The target was a Neisseria protein of the PD-(D/E)XK nuclease family, or possibly one domain of it, and the binder was an antibody Fv.

Target sequence: KKIGLPAVAEMAEACRKTPLTGAYDLSDISPECRCPEMGFTLHTEDFSLKRLRDWFARDDIRLPEVCRAAAETLDFHTVNGFLNGFVDMVCQDPDGNICVIDYKSNHLGTDASAYTQQAMDEAVAHHHYYLQALIYAVAAARYFKLRGQPPAAVSVRYLFLRGLDGKGGGVWRWDIDAAALEQIK

Starting design: VH: EVKLEESGGGLVQPGGSMKLSCAASGFTFSNKFMNWVRQSPEKGLEWVAEIRTKNKDYAIYYAESVKERFTILRDDSKSSVYLQMNSLRAEDTGIYYCSRFSPSFFIMKSNGMDVWGAGTTVTVSS VL: DIQMTQSPTSLSASVGETVTITCRTSENINDFLTWYQQKQGKSPQVLVYNAEYLADGVPSRFSGSGSGTQYSLKINSLQPEDFGTYYCQHFLDHPLTFGGGTKLEIK

Backbone model:
């Protein structure tokens, strides 16, 4: 990203101060977090546009309806724009499951109260962040599978920095089962 | 075989003391947060205390109603959690459950006490 | 402390009916609310995590919903094994208080 990315240190501090799952912050859930230089390049041959649209229509992935609707309109230009990138922060919980954390600087309102779940879902749909989330999850799952540590699922957490309220607000959450991730090909 | 077993309950007079024990088996105890929850007909379920893990310096939280009278303790080498109860009152009467909280990123399995013992009964009565 | 108010306190219903139990909170808890089922003489079991996510093995006739300060547990097509007491609990911050419970009796 070329516009307004906070420093890695600022993202780590925001994650440390934000309860990602309620009364518990990141240090309560994960003794280890990494900012890996894990770049990824996925190829268009690995992701058929038809398969992506079919995958997002599945009932078992718990995707918000506004995101499902947005996925029906995906095209090759949009998909191709997400096939390269870096996984910013990866954390493990005590059972070895993986969380991918990324921050979002989107302006959805004048204060944190504007960052409702519905408002964040709509922003995720509008910017196709649900696709970015899937691609990050695929990349993370493949990385750990190759190292003999396949996760049962990959959790994605998008921190809407302007919505963070110290009580778990401003966090968009999506957990994707490894079995569902393997169905993309 | 994930199991929690409470013990140590019984009858005690007001002002007395009692220590409850909870033995865990079938899971990695040292990375779970442990809780005591009590139940009475008048109040239903009432959260009592939580003790966290070593990497959180064994941070402890108490319900206001038991602060300074109860002490939660854990011994990771014995996979056990304890509740020392002092200055007992009639309103402390109830079934005391040991319960497990597993720190997890999975929204479908986080924020819940996923394993409970069968409970041990404490009766505070003259 | 966050106050958790369940309603109704008790409820009688026939097999096959649909019932809804509610939990209101004194402040926004950001969907960090979990429902428990406790059958007579047993310890509680998690039914729904984080407002809407069914625990493993829970029948699909159960569903959770809600946001902010108001949450609901719905049980479609009641079965004899569904009687018992239902509790909500929040996980926003400590103390992790429970609601007062809803006793469901099957006629």
């Amino acid at each position: 990203k070329k516009i307004g990315l906070p420093a890695v240190a600022e993202m780590a501090e925001a994650c440390r101060k934000t309860p990602l799952t309620g009364a518990y912050d990141l240090s309560d859930i994960s003794p280890e977090c990494r900012c890996p230089e894990m770049g990824f390049t996925l190829h268009t041959e690995d992701f058929s546009l038809k398969r992506l649209r079919d995958w997002f229509a599945r009932d078992d992935i718990r995707l918000p309806e506004v995101c499902r609707a947005a996925a029906e309109t995906l095209d090759f230009h949009t998909v191709n724009g997400f096939l390269n990138g870096f996984v910013d922060m990866v954390c493990q919980d005590p059972d070895g499951n993986i969380c991918v954390i990324d921050y979002k600087s989107n302006h959805l309102g004048t204060d944190a109260s504007a960052y409702t779940q519905q408002a964040m879902d709509e922003a995720v749909a509008h910017h196709h962040y649900y696709l970015q989330a899937l691609i990050y999850a695929v990349a993370a799952a493949r990385y750990f599978k190759l190292r003999g540590q396949p996760p049962a699922a990959v959790s994605v957490r998008y921190l809407f920095l302007r919505g963070l309220d110290g009580k778990g607000g401003g966090v968009w959450r999506w957990d994707i089962d490894a079995a569902a991730l393997e169905q993309i090909k | 075989e994930v199991k929690l077993e409470e013990s140590g309950g019984g009858l005690v007079q007001p002002g007395g003391s009692m220590k409850l024990s909870c033995a865990a088996s079938g899971f990695t105890f040292s990375n779970k947060f442990m809780n005591w929850v009590r139940q009475s007909p008048e109040k239903g379920l009432e959260w009592v205390a939580e003790i966290r893990t070593k990497n959180k310096d064994y941070a402890i939280y108490y319900a206001e109603s038991v602060k300074e009278r109860f002490t939660i303790l854990r011994d990771d080498s014995k996979s056990s959690v304890y509740l020392q109860m002092n200055s007992l009152r009639a309103e402390d009467t109830g079934i005391y459950y040991c319960s497990r909280f597993s720190p997890s990123f999975f929204i479908m399995k986080s924020n819940g006490m996923d394993v409970w013992g069968a409970g041990t009964t404490v009766t505070v009565s003259s | 402390d966050i106050q958790m108010t369940q309603s109704p306190t008790s409820l009688s219903a026939s097999v096959g009916e649909t019932v809804t139990i509610t939990c209101r909170t004194s402040e926004n808890i950001n969907d960090f609310l979990t429902w428990y089922q406790q059958k007579q003489g047993k310890s509680p079991q998690v039914l729904v995590y984080n407002a809407e996510y069914l625990a493993d093995g829970v029948p699909s006739r159960f569903s959770g919903s809600g946001s902010g300060t108001q949450y609901s547990l719905k049980i479609n097509s009641l079965q004899p094994e569904d009687f018992g007491t239902y509790y909500c609990q929040h996980f926003l911050d400590h103390p992790l208080t429970f609601g007062g419970g809803t006793k469901l009796e099957i006629k």

The target's site combined loops (Pro19 to Tyr24, Ile29, Ser30, Arg62, Pro94 and Lys167 to Gly169), helical Ser27 and Asp28, and strands bearing Cys91 to Asp93, Asn97 to Cys99, Ala153, Ser155, Arg173, Asp175 and Asp177. Numbering is sequential along each chain; antibody residues are marked heavy or light, and unmarked residues are the target's. All structures and changes in binding were predicted by a model, and none was observed experimentally.

## Trial 1: heavy 55 and 106

Heavy N55F in CDR-H2 with heavy F106Y in CDR-H3 was computed to be favorable. Heavy Asn55 had only grazed Ser27 and Pro31, whereas phenylalanine lay along Asp28 to Pro31, plausibly burying more surface. Heavy Tyr106 left Asn97, stayed against Ala153 and added a hydrogen bond to Asp177. Either substitution could have helped, and both entered the running best.

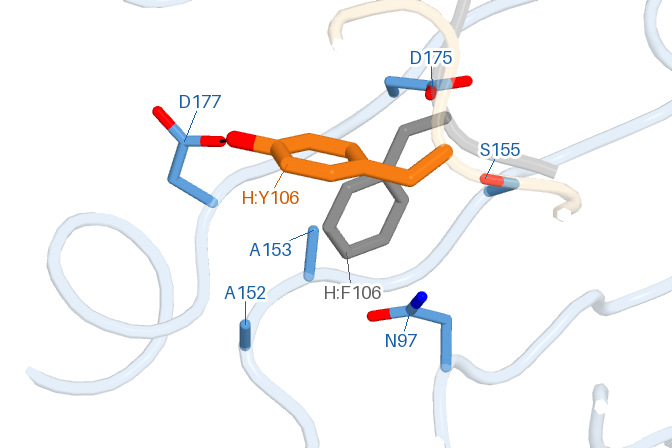
Heavy F106Y near Asn97, Ala153 and Asp177, with the old side chain gray, the new one orange and target residues blue. In every panel, a dashed line is a polar contact in that particular model; the text goes by what most predictions agree on, which may be fewer bonds.

## Trial 2: heavy 104 and light 32

With heavy S104W and light F32Q, the design was far less likely to bind, by the model. No reliable complex emerged. The substitutions replaced a small serine hydrogen-bonded to Asp93 and a CDR-L1 ring resting on Thr21, Gly22 and Arg173, so crowding or lost packing may have been responsible.

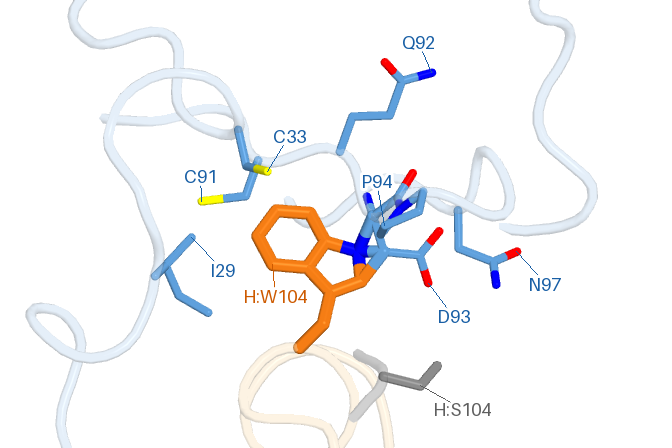
Heavy S104W near Gln92, Asp93 and Pro94.

## Trial 3: heavy 106 and light 32

Heavy Y106F plus light F32L was computed to be strongly unfavorable. Heavy Phe106 exchanged the Asp177 hydrogen bond for contact with Asp175. Light Leu32 reached Gly22 but neither Thr21 nor Arg173, and light Leu92 lost Lys167. Leucine probably covered this loop less well than a broad ring, although its effect was not isolated.

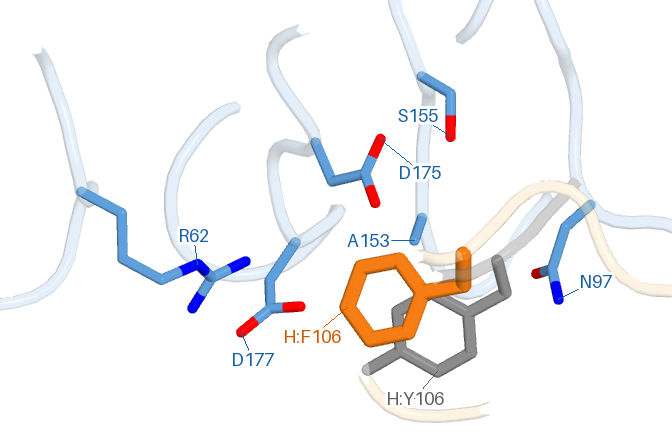
Heavy Y106F near Ala153, Asp175 and Asp177.

## Trial 4: heavy 31 and light 94

The combination of heavy N31D and light H94Y was computed to be unfavorable. Heavy 31, in CDR-H1, touched Pro94 before and after, and light 94, in CDR-L3, made no lasting contact in either form. The contacts did not explain the decline.

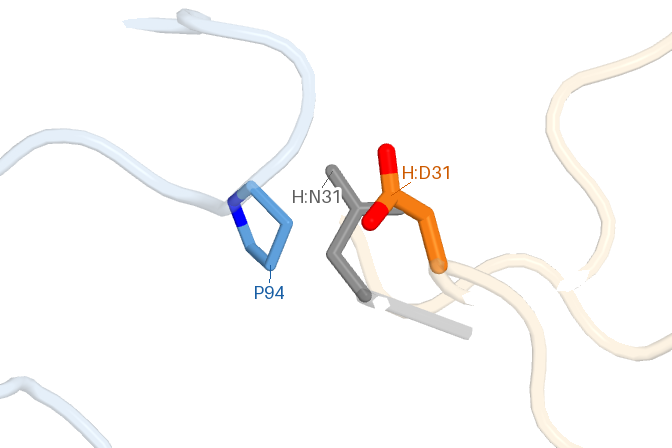
Heavy N31D beside Pro94.

## Trial 5: heavy 104 and light 92

Heavy S104D and light L92N made binding much less likely, by the model, which could not place the antibody with confidence. A carboxylate replacing the serine bonded to Asp93 may have been repelled, while asparagine offered less nonpolar surface than leucine had presented to Lys167.

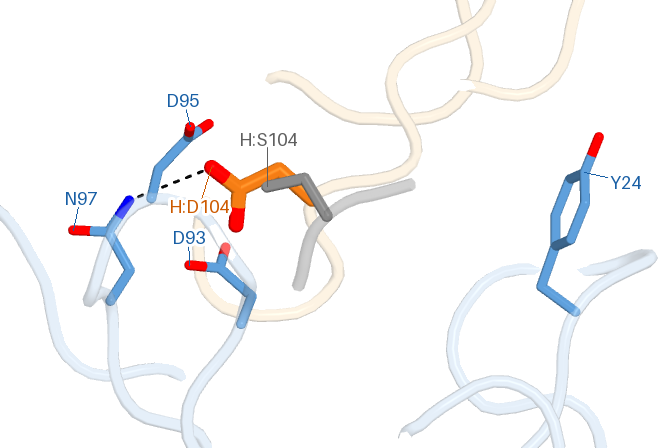
Heavy S104D near Asp93, Asp95 and Asn97.

## Trial 6: heavy 105 and light 32

Introducing heavy F105D with light F32T was computed to be highly unfavorable. The binding geometry became uncertain. Heavy Phe105 had nestled among Tyr24, Ile29, Cys91 to Asp93 and Cys99, a largely uncharged pocket presumably ill suited to aspartate. The light-chain ring over Thr21, Gly22 and Arg173 was also removed.

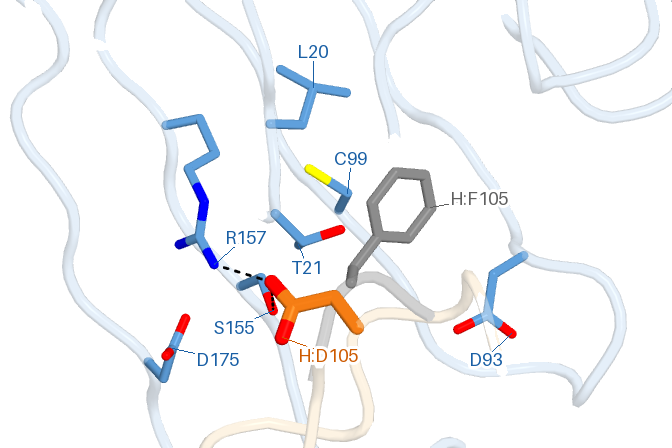
Heavy F105D near Leu20, Asp93 and Cys99.

## Trial 7: heavy 56 and 111

The variant carrying heavy K56R and N111W was far less likely to bind, by the model. Arginine kept the salt bridge to Asp28 but lost the hydrogen bond to Ser27. Tryptophan spread across Thr21 to Tyr24, giving up asparagine's bond to the Thr21 backbone. Backbone bonds from heavy Phe105 to Arg157 and heavy Ile107 to Asp175 also vanished, suggesting that the added bulk shifted CDR-H3.

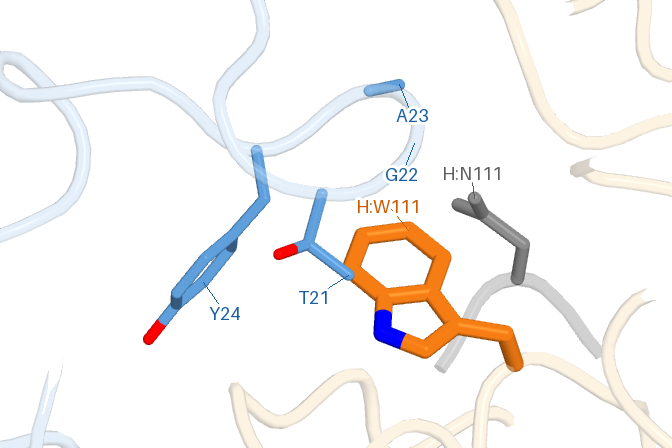
Heavy N111W beside Thr21, Gly22, Ala23 and Tyr24.

## Trial 8: heavy 105 and light 30

For heavy F105Y with light N30L, the computed effect was very unfavorable. No dependable arrangement was found. The added hydroxyl may have fitted poorly in the pocket around heavy Phe105, and leucine's side chain could not replace the hydrogen bond from light Asn30 to the Lys167 backbone.

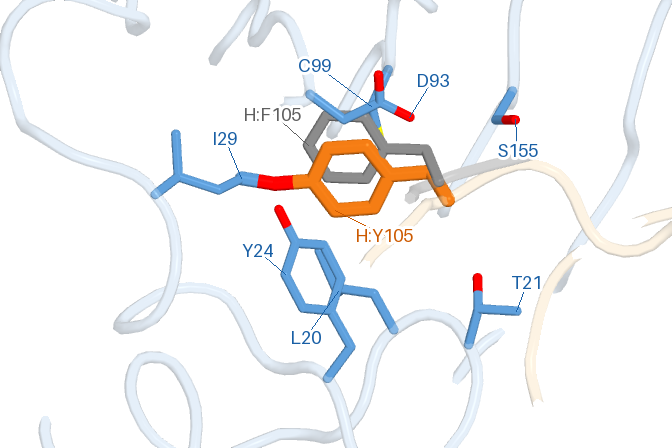
Heavy F105Y near Tyr24, Ile29 and Cys99.

## Trial 9: heavy 56, 106 and 111

Together, heavy K56A, Y106F and N111S made the design more likely to bind, by the model. Alanine still touched Asp28 but lost the salt bridge and the Ser27 bond, phenylalanine lost the Asp177 bond, and serine only brushed Thr21 and Gly22. Elsewhere, heavy Phe55 left Pro31, but heavy Arg52 settled against Asp28, heavy Phe101 met Ala23, and light Glu52 formed a salt bridge with Arg62. Smaller side chains may have allowed a better overall fit.

All three substitutions were carried forward. Because heavy Y106F was tolerated here, light F32L became the likelier cause of the loss in trial 3.

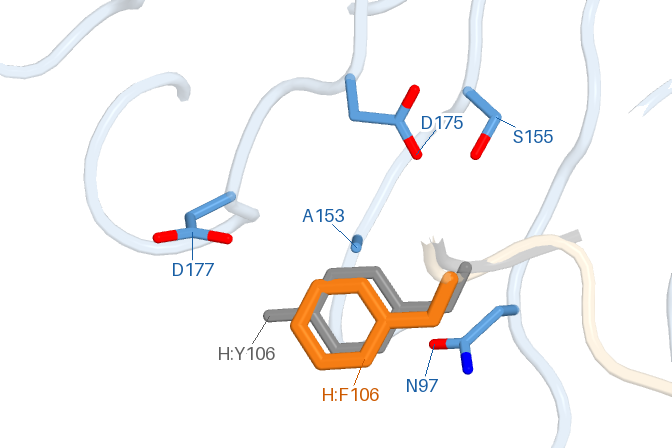
Heavy Y106F near Asn97, Ala153 and Asp177.

## Trial 10: heavy 56 and 106

Heavy A56I paired with heavy F106Y was computed to be favorable. Their partners remained Asp28 and Ala153, and the Asp177 bond did not return. Heavy Phe105 added contacts with Asn97 and Ile98 while losing backbone bonds to Thr21 and Ser155, and heavy Ser104 took up a backbone bond to Thr21. Fuller packing may explain the gain. This variant became the running best.

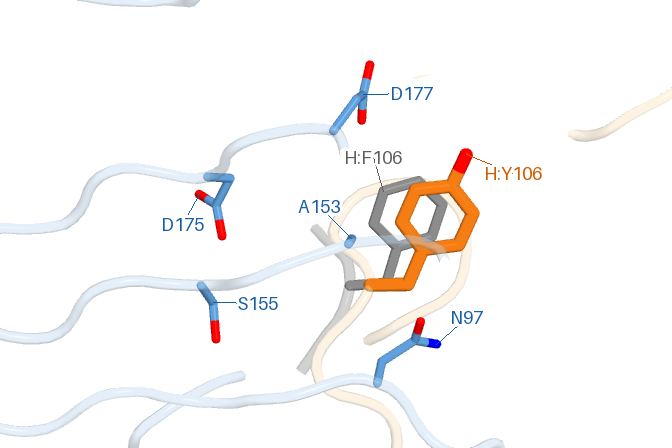
Heavy F106Y near Ala153, Ser155 and Asp175.

## Trial 11: heavy 104 and 105

Heavy S104Y and F105Y left the antibody much less likely to bind, by the model. Its position could not be established. Enlarging both neighbors may have crowded the pocket and disturbed their backbone bonds to Thr21 and Asp93.

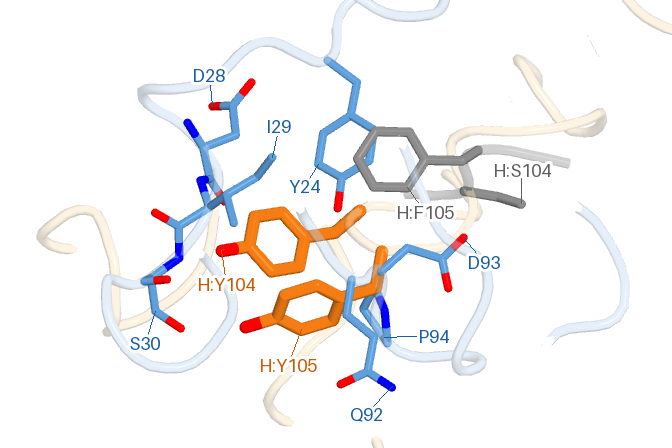
Heavy S104Y and F105Y, laid onto the earlier design's pose, near Tyr24, Ile29 and Asp93.

## Trial 12: heavy 105 and light 92

The computed result of heavy F105W with light L92S was strongly unfavorable. Tryptophan retained most pocket contacts and added hydrogen bonds involving Thr21, Cys91 and Ser155, but lost Asn97, while heavy Ser104 released Thr21. Light Ser92 merely skimmed Pro19 and Lys167. The extra bonds apparently did not offset a strained pocket or the loss of leucine's packing against Lys167.

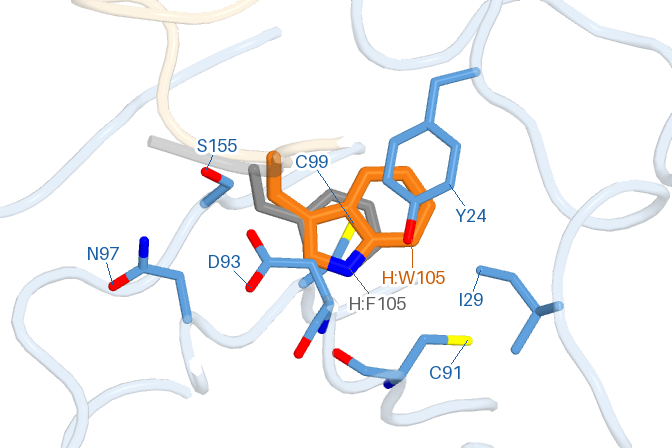
Heavy F105W among Tyr24, Ile29, Cys91 and Cys99.

## Trial 13: heavy 105, light 32 and 91

Combining heavy F105W with light F32S and F91V made binding far less likely, by the model. The complex could not be modelled reliably. Besides enlarging the pocket residue, this removed light-chain rings that had covered Pro19, Thr21 to Ala23 and Arg173, probably weakening the hold on that loop.

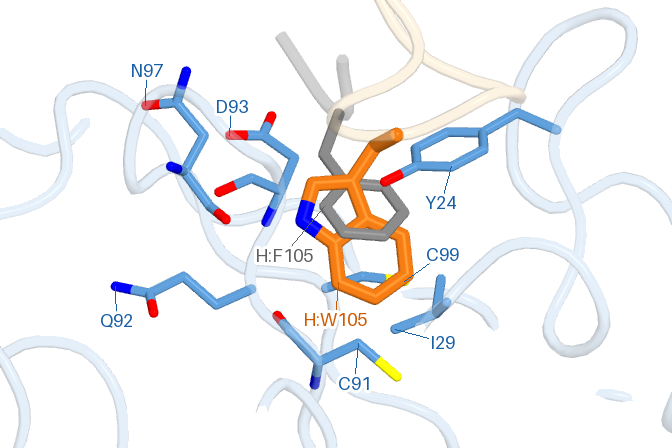
Heavy F105W, laid onto the earlier design's pose, near Tyr24, Ile29 and Cys99.

## Trial 14: heavy 56, 103 and 111

Heavy I56H, P103M and S111Q were jointly computed to be very unfavorable. No trustworthy structure resulted. The replaced residues had, respectively, touched Asp28, rested against Tyr24 and Pro94, and bonded to the Gly22 backbone. Losing proline's rigidity or crowding Gly22 could have unsettled CDR-H3.

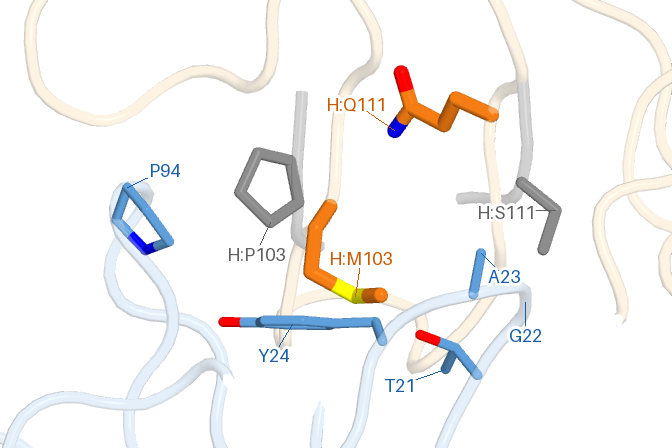
Heavy P103M and S111Q, laid onto the earlier design's pose, near Gly22, Tyr24 and Pro94.

## Trial 15: heavy 106, 107 and 111

With heavy Y106L, I107Y and S111T, binding was much less likely, by the model. Leucine met Asn97 instead of Ala153, and threonine lost the Gly22 bond. Heavy Tyr107 reached Thr21 and Arg173 and bonded to Asp175 through its backbone, but the new contacts seemingly did not compensate.

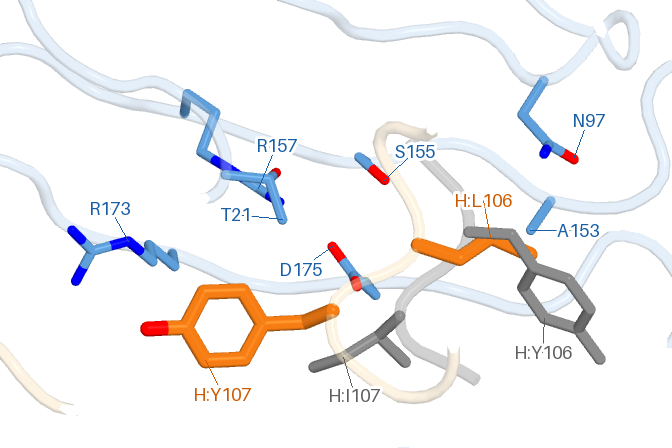
Heavy Y106L and I107Y near Thr21, Asn97, Ala153 and Arg173.

## Trial 16: heavy 55 and light 96

Heavy F55L alongside light L96H was computed to be highly unfavorable. Heavy 55 still touched Ser30, and light 96 still grazed Ala23, so the direct contacts explained little. Heavy Phe105 traded contact with Asn97 and Ile98 for backbone bonds, hinting at an indirect shift in CDR-H3.

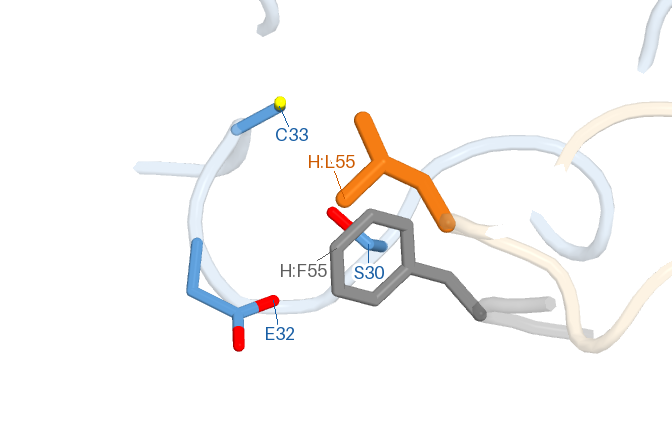
Heavy F55L near Ser30, Glu32 and Cys33.

## Trial 17: light 53 and 96

Light Y53H and L96V produced a design far less likely to bind, by the model. In CDR-L2, histidine lost tyrosine's contact with Arg62, a residue well suited to lying against an aromatic ring, and valine lost the faint contact with Ala23. Heavy Pro103 also left Pro94 and heavy Ser111 released Gly22, suggesting wider loosening.

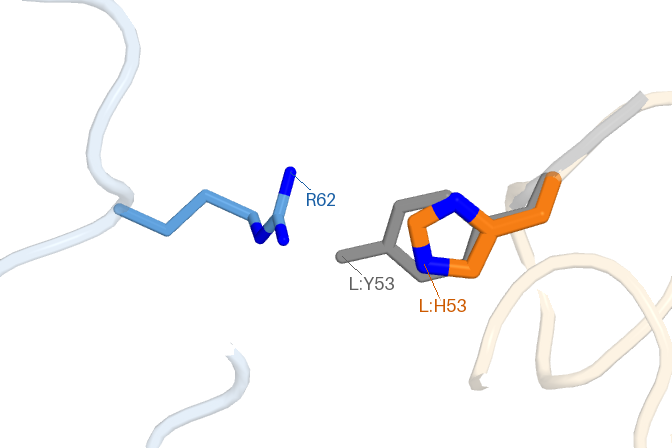
Light Y53H beside Arg62.

## What the predictions favored

The best design overall came from trial 10 and carried heavy N55F, K56I, F106Y and N111S. It was far more likely to bind than the starting design, by the model, and its interface was predicted with confidence.

Final design: VH: EVKLEESGGGLVQPGGSMKLSCAASGFTFSNKFMNWVRQSPEKGLEWVAEIRTKFIDYAIYYAESVKERFTILRDDSKSSVYLQMNSLRAEDTGIYYCSRFSPSFYIMKSSGMDVWGAGTTVTVSS VL: DIQMTQSPTSLSASVGETVTITCRTSENINDFLTWYQQKQGKSPQVLVYNAEYLADGVPSRFSGSGSGTQYSLKINSLQPEDFGTYYCQHFLDHPLTFGGGTKLEIK

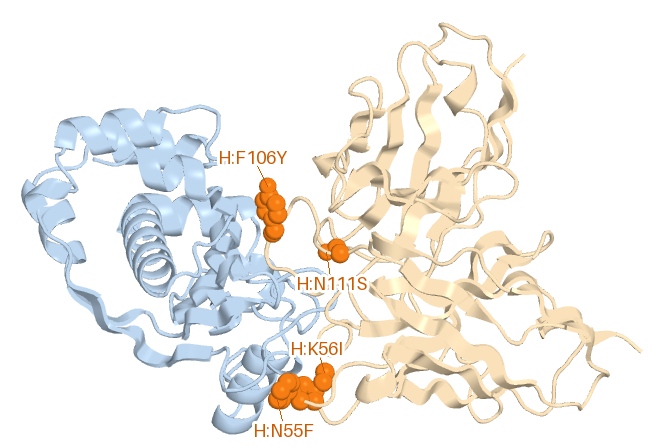
The final complex, with the target pale blue, the binder pale orange and side chains differing from the start as orange spheres.

Because substitutions were always combined, preferences at individual positions remained inferences. The predictions favored phenylalanine at heavy 105, in the pocket lined by Leu20, Tyr24, Ile29 and Cys91 to Cys99, flanked by small heavy Ser104 and an aromatic heavy 106 against Ala153. The Pro19 to Tyr24 loop suited the rings of light Phe32 and Phe91, heavy Pro103 and a small polar residue at heavy 111. Near Asp28 and Ser30, nonpolar heavy Ile56 and Phe55 were favored, with heavy Arg52 supplying the salt bridge. Light Tyr53 covered Arg62, while light Glu27, Asn30, Leu92 and Asp93 surrounded Lys167.

The predictions argued against bulk or negative charge at heavy 104, aspartate or larger rings at heavy 105, large residues at heavy 111, and loss of the light-chain rings. Additional hydrogen bonds did not reliably improve predicted binding when the surrounding packing was disturbed.